# Changing an antibody Fv against a bacterial VOC family protein

Target, a bacterial VOC family protein: MVTIGINAGPIFKFNEAISLMIPCKDQTEIDYYWEALTSDGGQESVCGWLKDKYGLSWQVCPENWAELNKRPGAFKKMMGMKKIIIADF

Starting Fv, with each chain numbered sequentially: VH: QVQLKESGPGLVAPSQSLSITCTVSGFELTSNLLHWVRQPPGKGLEWLGIILKGGATNYDSALMSRLSISKDNSKSQVFLKMNSLQSTDTAMYYCASRSNSGNEISVYWGQGTLVTVSA VL: DVLMTQTPLSLPVSLGDQASISCRSSQIYGLIIIMSDLEWYLQKPGQSPKLLIYKASTRQSGVPDRFSGSGSGTDFTLKISGVEAEDLGVYYCFQHSIISNTFGGGTQLEIK

Computed backbone of the complex, before any changes:
Amino acid sequence: MVTIGINAGPIFKFNEAISLMIPCKDQTEIDYYWEALTSDGGQESVCGWLKDKYGLSWQVCPENWAELNKRPGAFKKMMGMKKIIIADF
Amino acid sequence: QVQLKESGPGLVAPSQSLSITCTVSGFELTSNLLHWVRQPPGKGLEWLGIILKGGATNYDSALMSRLSISKDNSKSQVFLKMNSLQSTDTAMYYCASRSNSGNEISVYWGQGTLVTVSA
Amino acid sequence: DVLMTQTPLSLPVSLGDQASISCRSSQIYGLIIIMSDLEWYLQKPGQSPKLLIYKASTRQSGVPDRFSGSGSGTDFTLKISGVEAEDLGVYYCFQHSIISNTFGGGTQLEIK
């Protein structure tokens, strides 16, 4: 994952057009970032998306998504998830 | 009154596993997160890992293959397991948690439990 | 991983002196730095660490106002105005975020 910091001043409001992606090795990492970012004022969304307490959008996803997406029905299963569950693919 | 107390094996042989229990009173594990920290004798503090309110965990990257943190909310206990012990794992082991009361933060530490890894 | 470098390792003082302890991060985290927090702990001999400062500059309740924290980004300082005997021990900085949690190496505050 490439993380880009914004040091030049405030953004008026965050929206889903800009998000940060966290590629996770396994379900333990997905569970950790999902809880860490949605707790205390964050909001879950679908397909591994969430907003943190500052309104910044994140995507918490498997680092091997390209491989998982080759499985039958993978995209449709993902569209039915909030937090990604690797074992459900 | 918040209290944390670590209970561990004391002396452990190399290559064996370590299990330490942190027993908490004065608050609920469903409302607080908990860190594990160690301190080798005569050395500094070393962060090991964290368990969040909902049970998700994260670990120091160098140690993560050997560490496991879990909890039992109903018993007010948090567990640290470390595999494949070496002499360099000899340390005082602490659990620590945060409490957010009003507009301030407090961090509570256990007294620590010494684990010695020796043949 | 983030390395937190404390200086000095040992700080001999006379009672009543001002003490200054520095903590520096090895990396700048971009956006993730915004979510980081910097804390200061004191560990007295034979005791568990005790929180002094959180959010770089906020004193924890019950901590005397002779302790002050400052800094941002990668450079942080703990100052003690008028060191008292009860202040002796080892000071640690602690950086924490959703990505990393790291203690500094410690600074021993001791009598000359």

All structures and binding outcomes here are computed predictions, not laboratory measurements.

## Design 1: heavy-chain Gly54Lys

Problem: How does Gly54Lys rate against the reference, the best design so far (here, the starting Fv)?

Solution: Neutral, by prediction, so the reference stays. In CDR-H2, glycine and lysine make the same backbone hydrogen bond to target Glu35. Lysine also packs against that glutamate but forms no salt bridge, and the added contact brings no evident benefit.

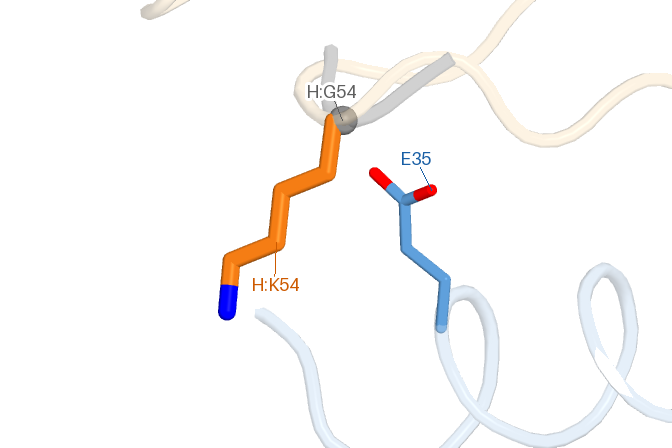
Heavy-chain Gly54Lys beside target Glu35, with old side chains gray, new ones orange and target residues blue. Each close-up shows one of several predicted models, with close polar atoms joined by dashes; the text goes by what most predictions agree on, which may be fewer bonds.

## Design 2: heavy-chain Gly55Ser and Thr57Asp, light-chain Ile98Val

Problem: With these changes, does the binder hold the target any differently?

Solution: Yes, its predicted hold weakens. Heavy-chain positions 55 and 57 still only graze the target. In CDR-L3, the smaller valine keeps isoleucine's backbone hydrogen bond to target Tyr32 and its packing on Ala36 and Leu37, and adds Tyr33. These contacts do not explain the decline.

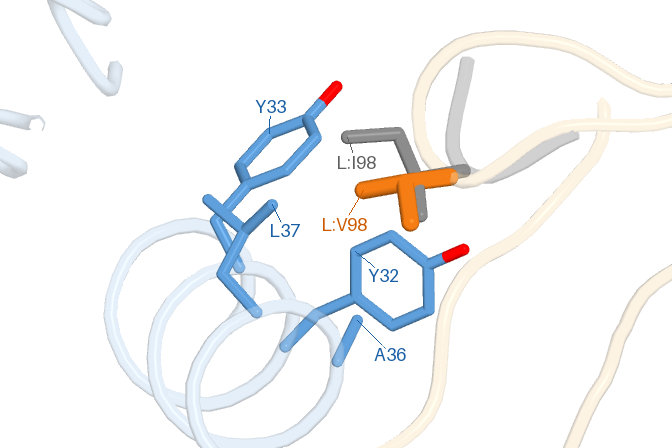
Light-chain Ile98Val with target Tyr32, Tyr33, Ala36 and Leu37.

## Design 3: heavy-chain Ile50Phe, Leu52Gly and Gly55Glu, light-chain Ile34Phe

Problem: Does this version improve on the reference's binding?

Solution: No, predicted binding declines sharply, and the model finds no reliable pose. In the reference, heavy-chain Ile50 rests on target Tyr32, and Leu52 covers Tyr32, Glu35 and Ala36. Glycine removes that cover and phenylalanine may crowd it, though the four changes cannot be separated.

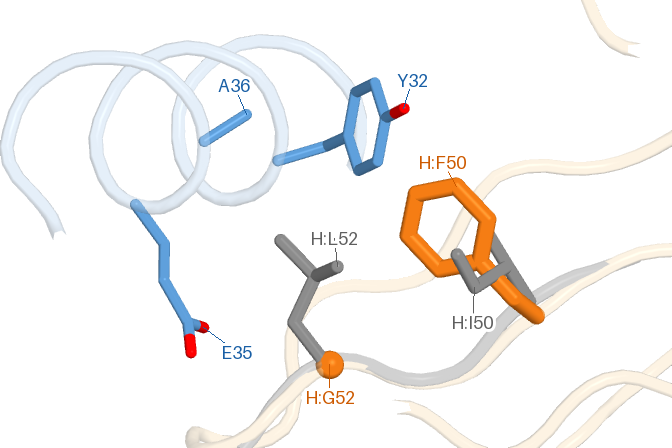
Heavy-chain Leu52Gly and Ile50Phe laid onto the reference pose, with target Tyr32, Glu35 and Ala36.

## Design 4: heavy-chain Lys53Asn and Gly55Ile, light-chain Ile98Thr

Problem: Would these changes make the binder better?

Solution: Probably not; it is predicted to be far worse, with an uncertain placement. Neutral asparagine cannot reproduce heavy-chain Lys53's salt bridge to target Asp40. Threonine brings a hydroxyl to where light-chain Ile98 meets nonpolar target Ala36 and Leu37. Either could hurt, as could replacing the flexible glycine.

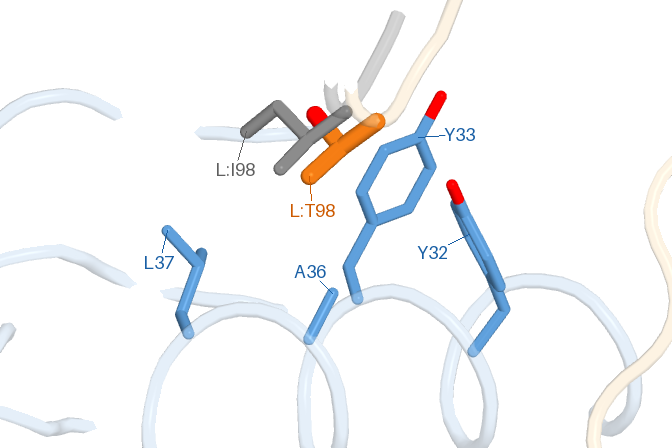
Light-chain Ile98Thr laid onto the reference pose, with target Tyr32, Tyr33, Ala36 and Leu37.

## Design 5: heavy-chain Leu52Asp

Problem: Is the Leu52Asp design a stronger binder than the reference, or a weaker one?

Solution: A much weaker one, in the prediction, with no dependable pose. Leucine lies against Tyr32, Glu35 and Ala36 on a target helix. Aspartate probably fails to fill this space, while placing a negative charge beside that glutamate.

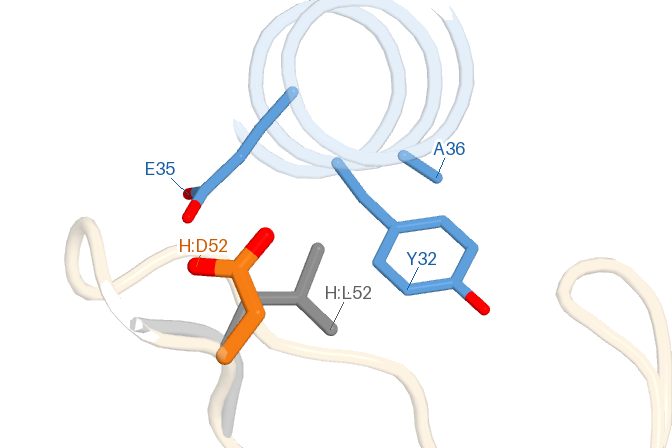
Heavy-chain Leu52Asp laid onto the reference pose, with target Tyr32, Glu35 and Ala36.

## Design 6: heavy-chain Lys53Glu, Gly54Arg and Asn58Leu

Problem: If we make these changes, do we lose affinity?

Solution: Yes, predicted affinity falls, and the pose becomes uncertain. Reversing the charge at heavy-chain 53 could turn attraction to target Asp40 into repulsion. The other changes, at positions that met target Glu35 and Tyr32, may also contribute.

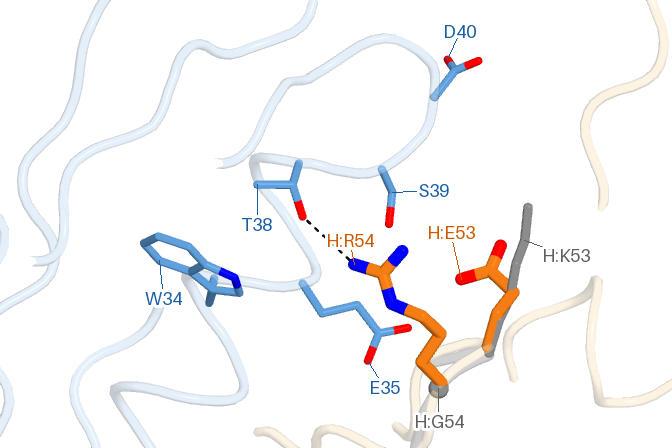
Heavy-chain Gly54Arg and Lys53Glu with target Trp34, Glu35, Thr38, Ser39 and Asp40.

## Design 7: heavy-chain Ile50Tyr and Thr57Leu, light-chain Ile98Met

Problem: How do these changes rate for binding?

Solution: Very harmful, the model predicts, leaving no trustworthy pose. Heavy-chain Ile50 and light-chain Ile98 both meet target Tyr32, whereas heavy-chain Thr57 is peripheral. A bulky ring and a longer, flexible side chain may fit poorly there, but neither is tested alone.

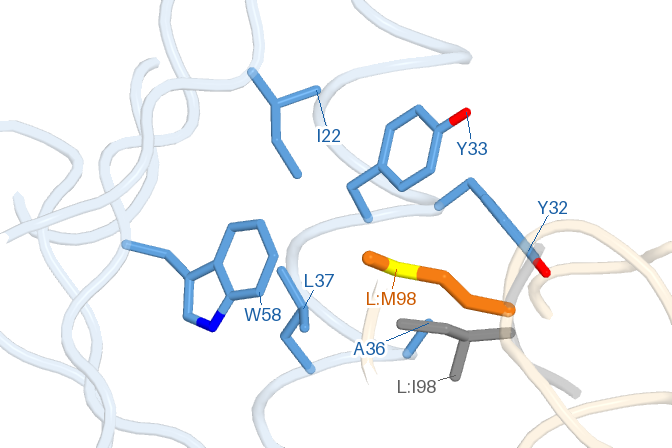
Light-chain Ile98Met with target Ile22, Tyr32, Tyr33, Ala36, Leu37 and Trp58.

## Design 8: light-chain Ile99Phe

Problem: If we swap in Ile99Phe, does the binder's hold change?

Solution: Yes, it is predicted to hold on better, and this design becomes the reference. The CDR-L3 isoleucine only brushes target Tyr33, but phenylalanine packs against Ile22, Tyr33 and Trp58. Its broad ring likely suits this hydrophobic, aromatic patch. The pose shifts, and light-chain Leu31 also reaches target Trp58.

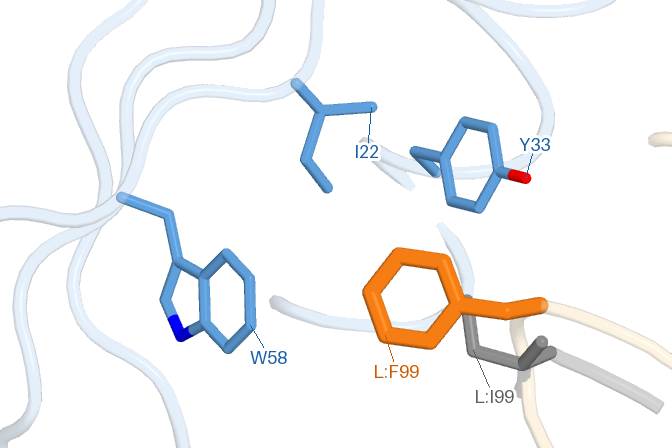
Light-chain Ile99Phe with target Ile22, Tyr33 and Trp58.

## Design 9: heavy-chain Thr57Leu and Asn58Lys, light-chain Leu31Glu and Met35Lys

Problem: Compared with the reference, has binding improved?

Solution: Yes, predicted binding improves, and all four changes carry forward in a shifted pose. Heavy-chain Lys58 keeps asparagine's packing on target Tyr32 and adds a hydrogen bond to Tyr33; Leu57 stays peripheral.

In CDR-L1, Leu31Glu gives up packing on target Leu20 and Trp58, while Met35Lys trades target Trp58 for a hydrogen bond to Tyr54. The new polar contacts may outweigh the lost packing, but no single change can be credited.

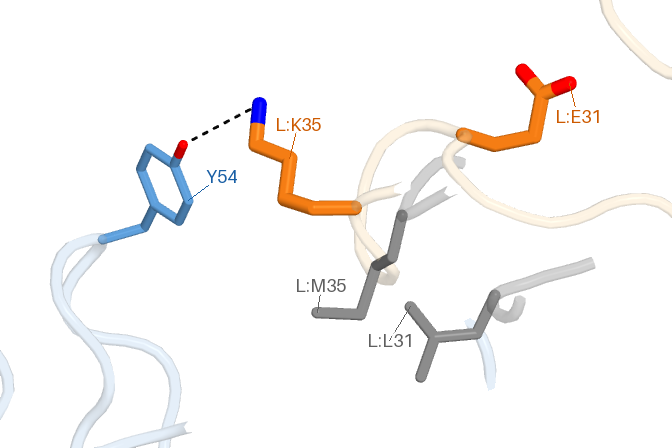
Light-chain Leu31Glu and Met35Lys near target Tyr54, with the old binder laid onto the new pose.

## Design 10: heavy-chain Gly54Lys and Lys58Ile, light-chain Phe99Met

Problem: Would this combination make a better binder?

Solution: Probably not; predicted binding is much worse. Heavy-chain Ile58 touches target Tyr32 but cannot hydrogen-bond to Tyr33, and heavy-chain Ala56 loses target Tyr32. Light-chain Met99 reaches the same residues as phenylalanine, without its flat ring. Since Gly54Lys was neutral alone, the other two changes are likelier causes.

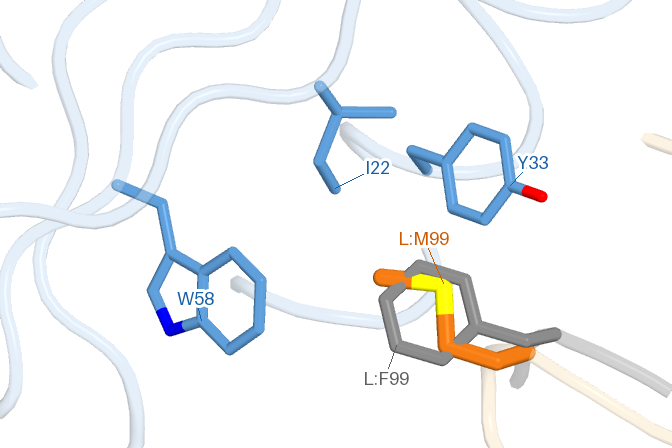
Light-chain Phe99Met with target Ile22, Tyr33 and Trp58.

## Design 11: heavy-chain Ile50Met and Gly55Asn, light-chain Ile33Val and Lys35Val

Problem: Does this design bind more strongly than the reference, or more weakly?

Solution: More weakly, by prediction. The short CDR-L1 valines lose Ile33's packing on target Leu20 and Lys35's hydrogen bond to target Tyr54. Heavy-chain Lys58 also loses its bond to target Tyr33, while the changed heavy-chain positions remain marginal. Together these losses plausibly explain the decline.

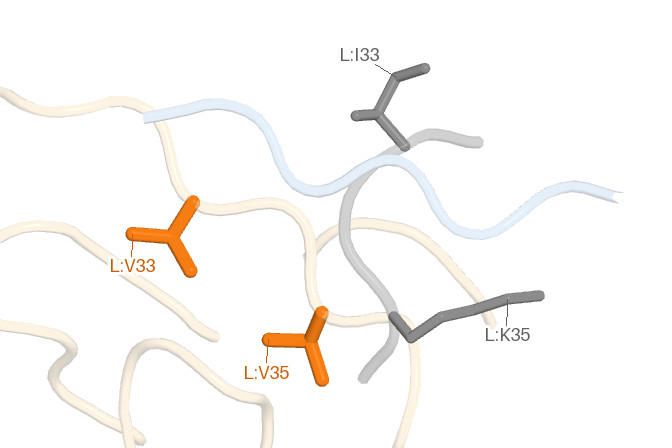
Light-chain Ile33Val and Lys35Val, with the old binder laid onto the new pose and no target residue close enough to draw.

## Design 12: heavy-chain Leu52Met and Gly54His, light-chain Ser97Ile

Problem: Do these changes cost affinity?

Solution: Yes, predicted affinity falls steeply. Heavy-chain Met52 keeps leucine's partners, and His54 adds packing on target Glu35. Light-chain Ile97 gains a backbone hydrogen bond to target Tyr32 and packs on Ala36. Heavy-chain Ala56 loses target Tyr32, but the contacts hardly account for so large a drop.

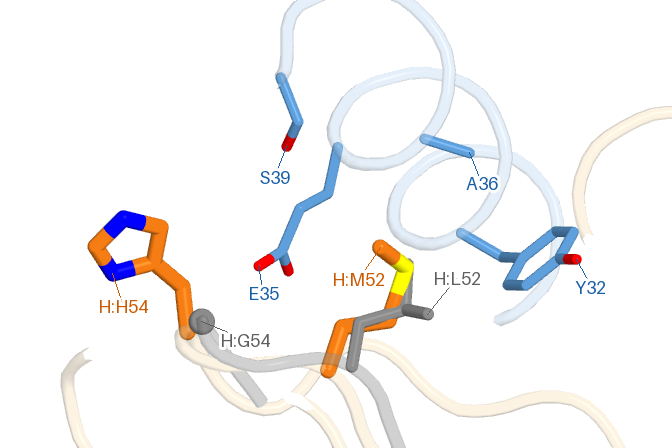
Heavy-chain Leu52Met and Gly54His with target Tyr32, Glu35, Ala36 and Ser39.

## Design 13: heavy-chain Gly54Lys, light-chain Gly30Ser and Ala56Val

Problem: How does this set rate for binding?

Solution: Beneficial, the model predicts, making this the new reference. Heavy-chain Lys54 again packs on target Glu35, while neither light-chain change makes steady contact. Elsewhere, light-chain Lys35 gains a salt bridge to target Asp52, and light-chain Ile32 packs on target Tyr54. Light-chain Ile98 and Phe99 lose target Ala36 and Trp58, respectively. The benefit may come indirectly, from CDR-L1 settling differently.

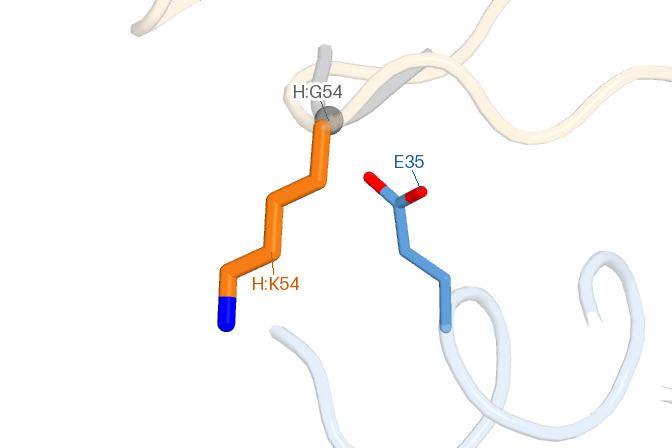
Heavy-chain Gly54Lys beside target Glu35.

## Design 14: heavy-chain Lys58Thr

Problem: With Lys58Thr, does the binder hold on any differently?

Solution: Yes, its predicted hold loosens. Threonine still packs on target Tyr32 but loses the hydrogen bond to Tyr33, probably because it is too short. Some light-chain packing also shifts. This single change supports the value of lysine's reach.

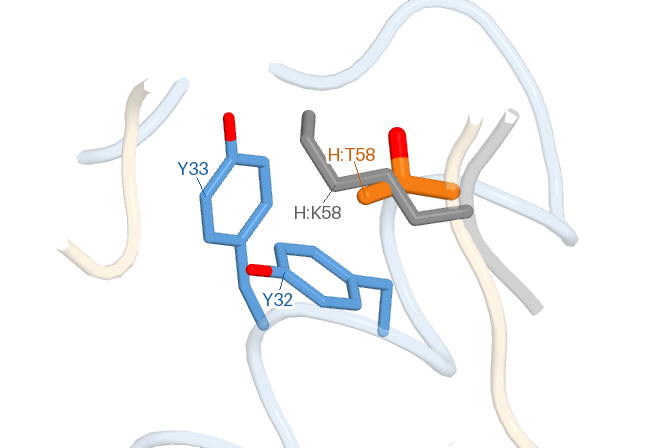
Heavy-chain Lys58Thr with target Tyr32 and Tyr33.

## Design 15: heavy-chain Gly55Tyr

Problem: Does Gly55Tyr improve binding over the reference?

Solution: No, predicted binding declines. Glycine only skims target Glu35, whereas tyrosine makes a backbone hydrogen bond to it and a hydrogen bond to target Lys83. Light-chain packing rearranges, with Lys35 no longer packing on target Tyr54. The CDR-H2 loop may need glycine's backbone freedom more than extra bonds.

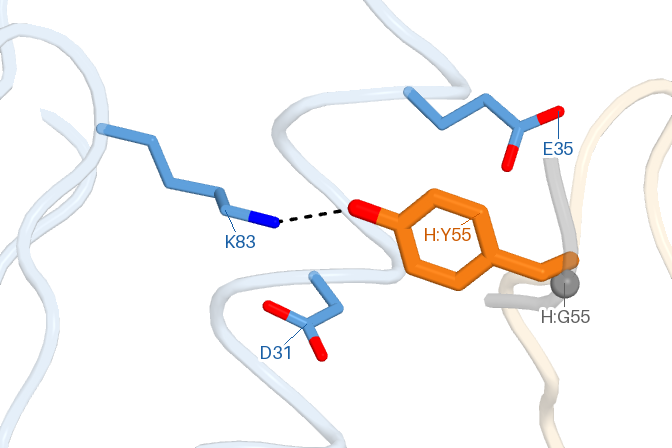
Heavy-chain Gly55Tyr with target Asp31, Glu35 and Lys83.

## Design 16: heavy-chain Lys53Arg, Gly55Asp and Leu57Ala

Problem: Would these changes improve the binder?

Solution: Probably not; the prediction is far worse. Heavy-chain Arg53 keeps the backbone hydrogen bond to target Glu35 but, despite its positive charge, loses the salt bridge to Asp40. Heavy-chain Asp55 puts an acid near target Glu35, and Ala57 stays peripheral. The lost bridge and lost glycine may both matter.

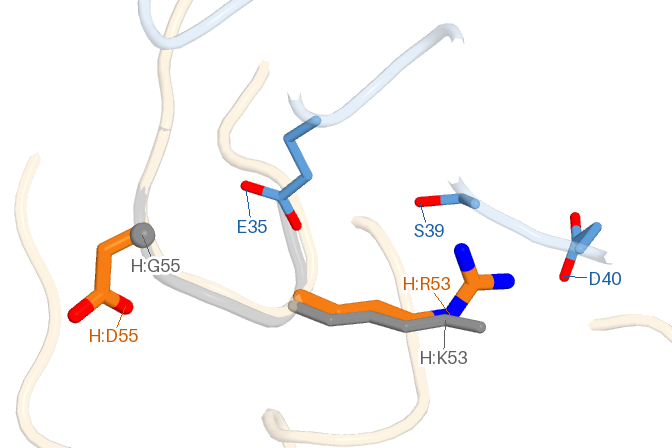
Heavy-chain Lys53Arg and Gly55Asp with target Glu35, Ser39 and Asp40.

## What this target wants from a binder

Design 13 is the best overall, with a confidently modelled interface and far better predicted binding than the start. It carries heavy-chain Gly54Lys, Thr57Leu and Asn58Lys, and light-chain Gly30Ser, Leu31Glu, Met35Lys, Ala56Val and Ile99Phe.

Its sequence: VH: QVQLKESGPGLVAPSQSLSITCTVSGFELTSNLLHWVRQPPGKGLEWLGIILKKGALKYDSALMSRLSISKDNSKSQVFLKMNSLQSTDTAMYYCASRSNSGNEISVYWGQGTLVTVSA VL: DVLMTQTPLSLPVSLGDQASISCRSSQIYSEIIIKSDLEWYLQKPGQSPKLLIYKVSTRQSGVPDRFSGSGSGTDFTLKISGVEAEDLGVYYCFQHSIFSNTFGGGTQLEIK

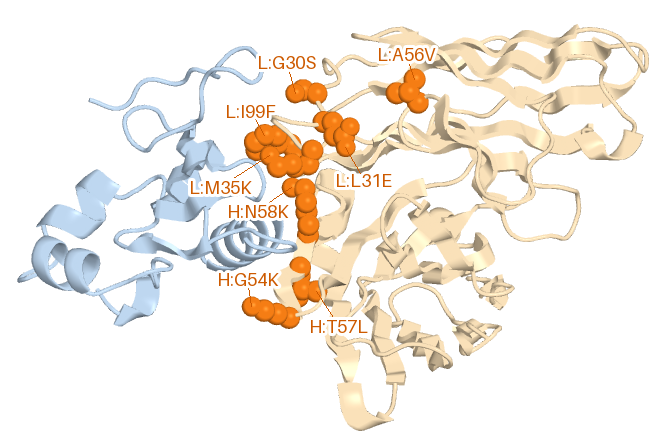
The whole final complex, with the target pale blue, the binder pale orange and side chains that differ from the start as orange spheres.

The predictions favor a CDR-H2 that fits closely against the target helix bearing Tyr32, Glu35 and Ala36. Heavy-chain Leu52 supplies nonpolar packing, and positions 53, 54 and 56 make backbone hydrogen bonds to target Glu35. Lysine suits heavy-chain 53, pairing with target Asp40, and 58, reaching target Tyr33.

On the light chain, they favor an aromatic Phe99 against target Ile22 and Tyr33, and a nonpolar Ile98 against target Leu37 and Trp58. In CDR-L1, Lys35 pairs with target Asp52 and joins Ile32 against target Tyr54.

The predictions argue against an acid at heavy-chain 52, a short side chain at 58, and replacing Gly55. Every design that alters heavy-chain Ile50, Lys53 or light-chain Ile98 also fares worse, though always with other changes present. Extra contacts alone do not ensure better predicted binding.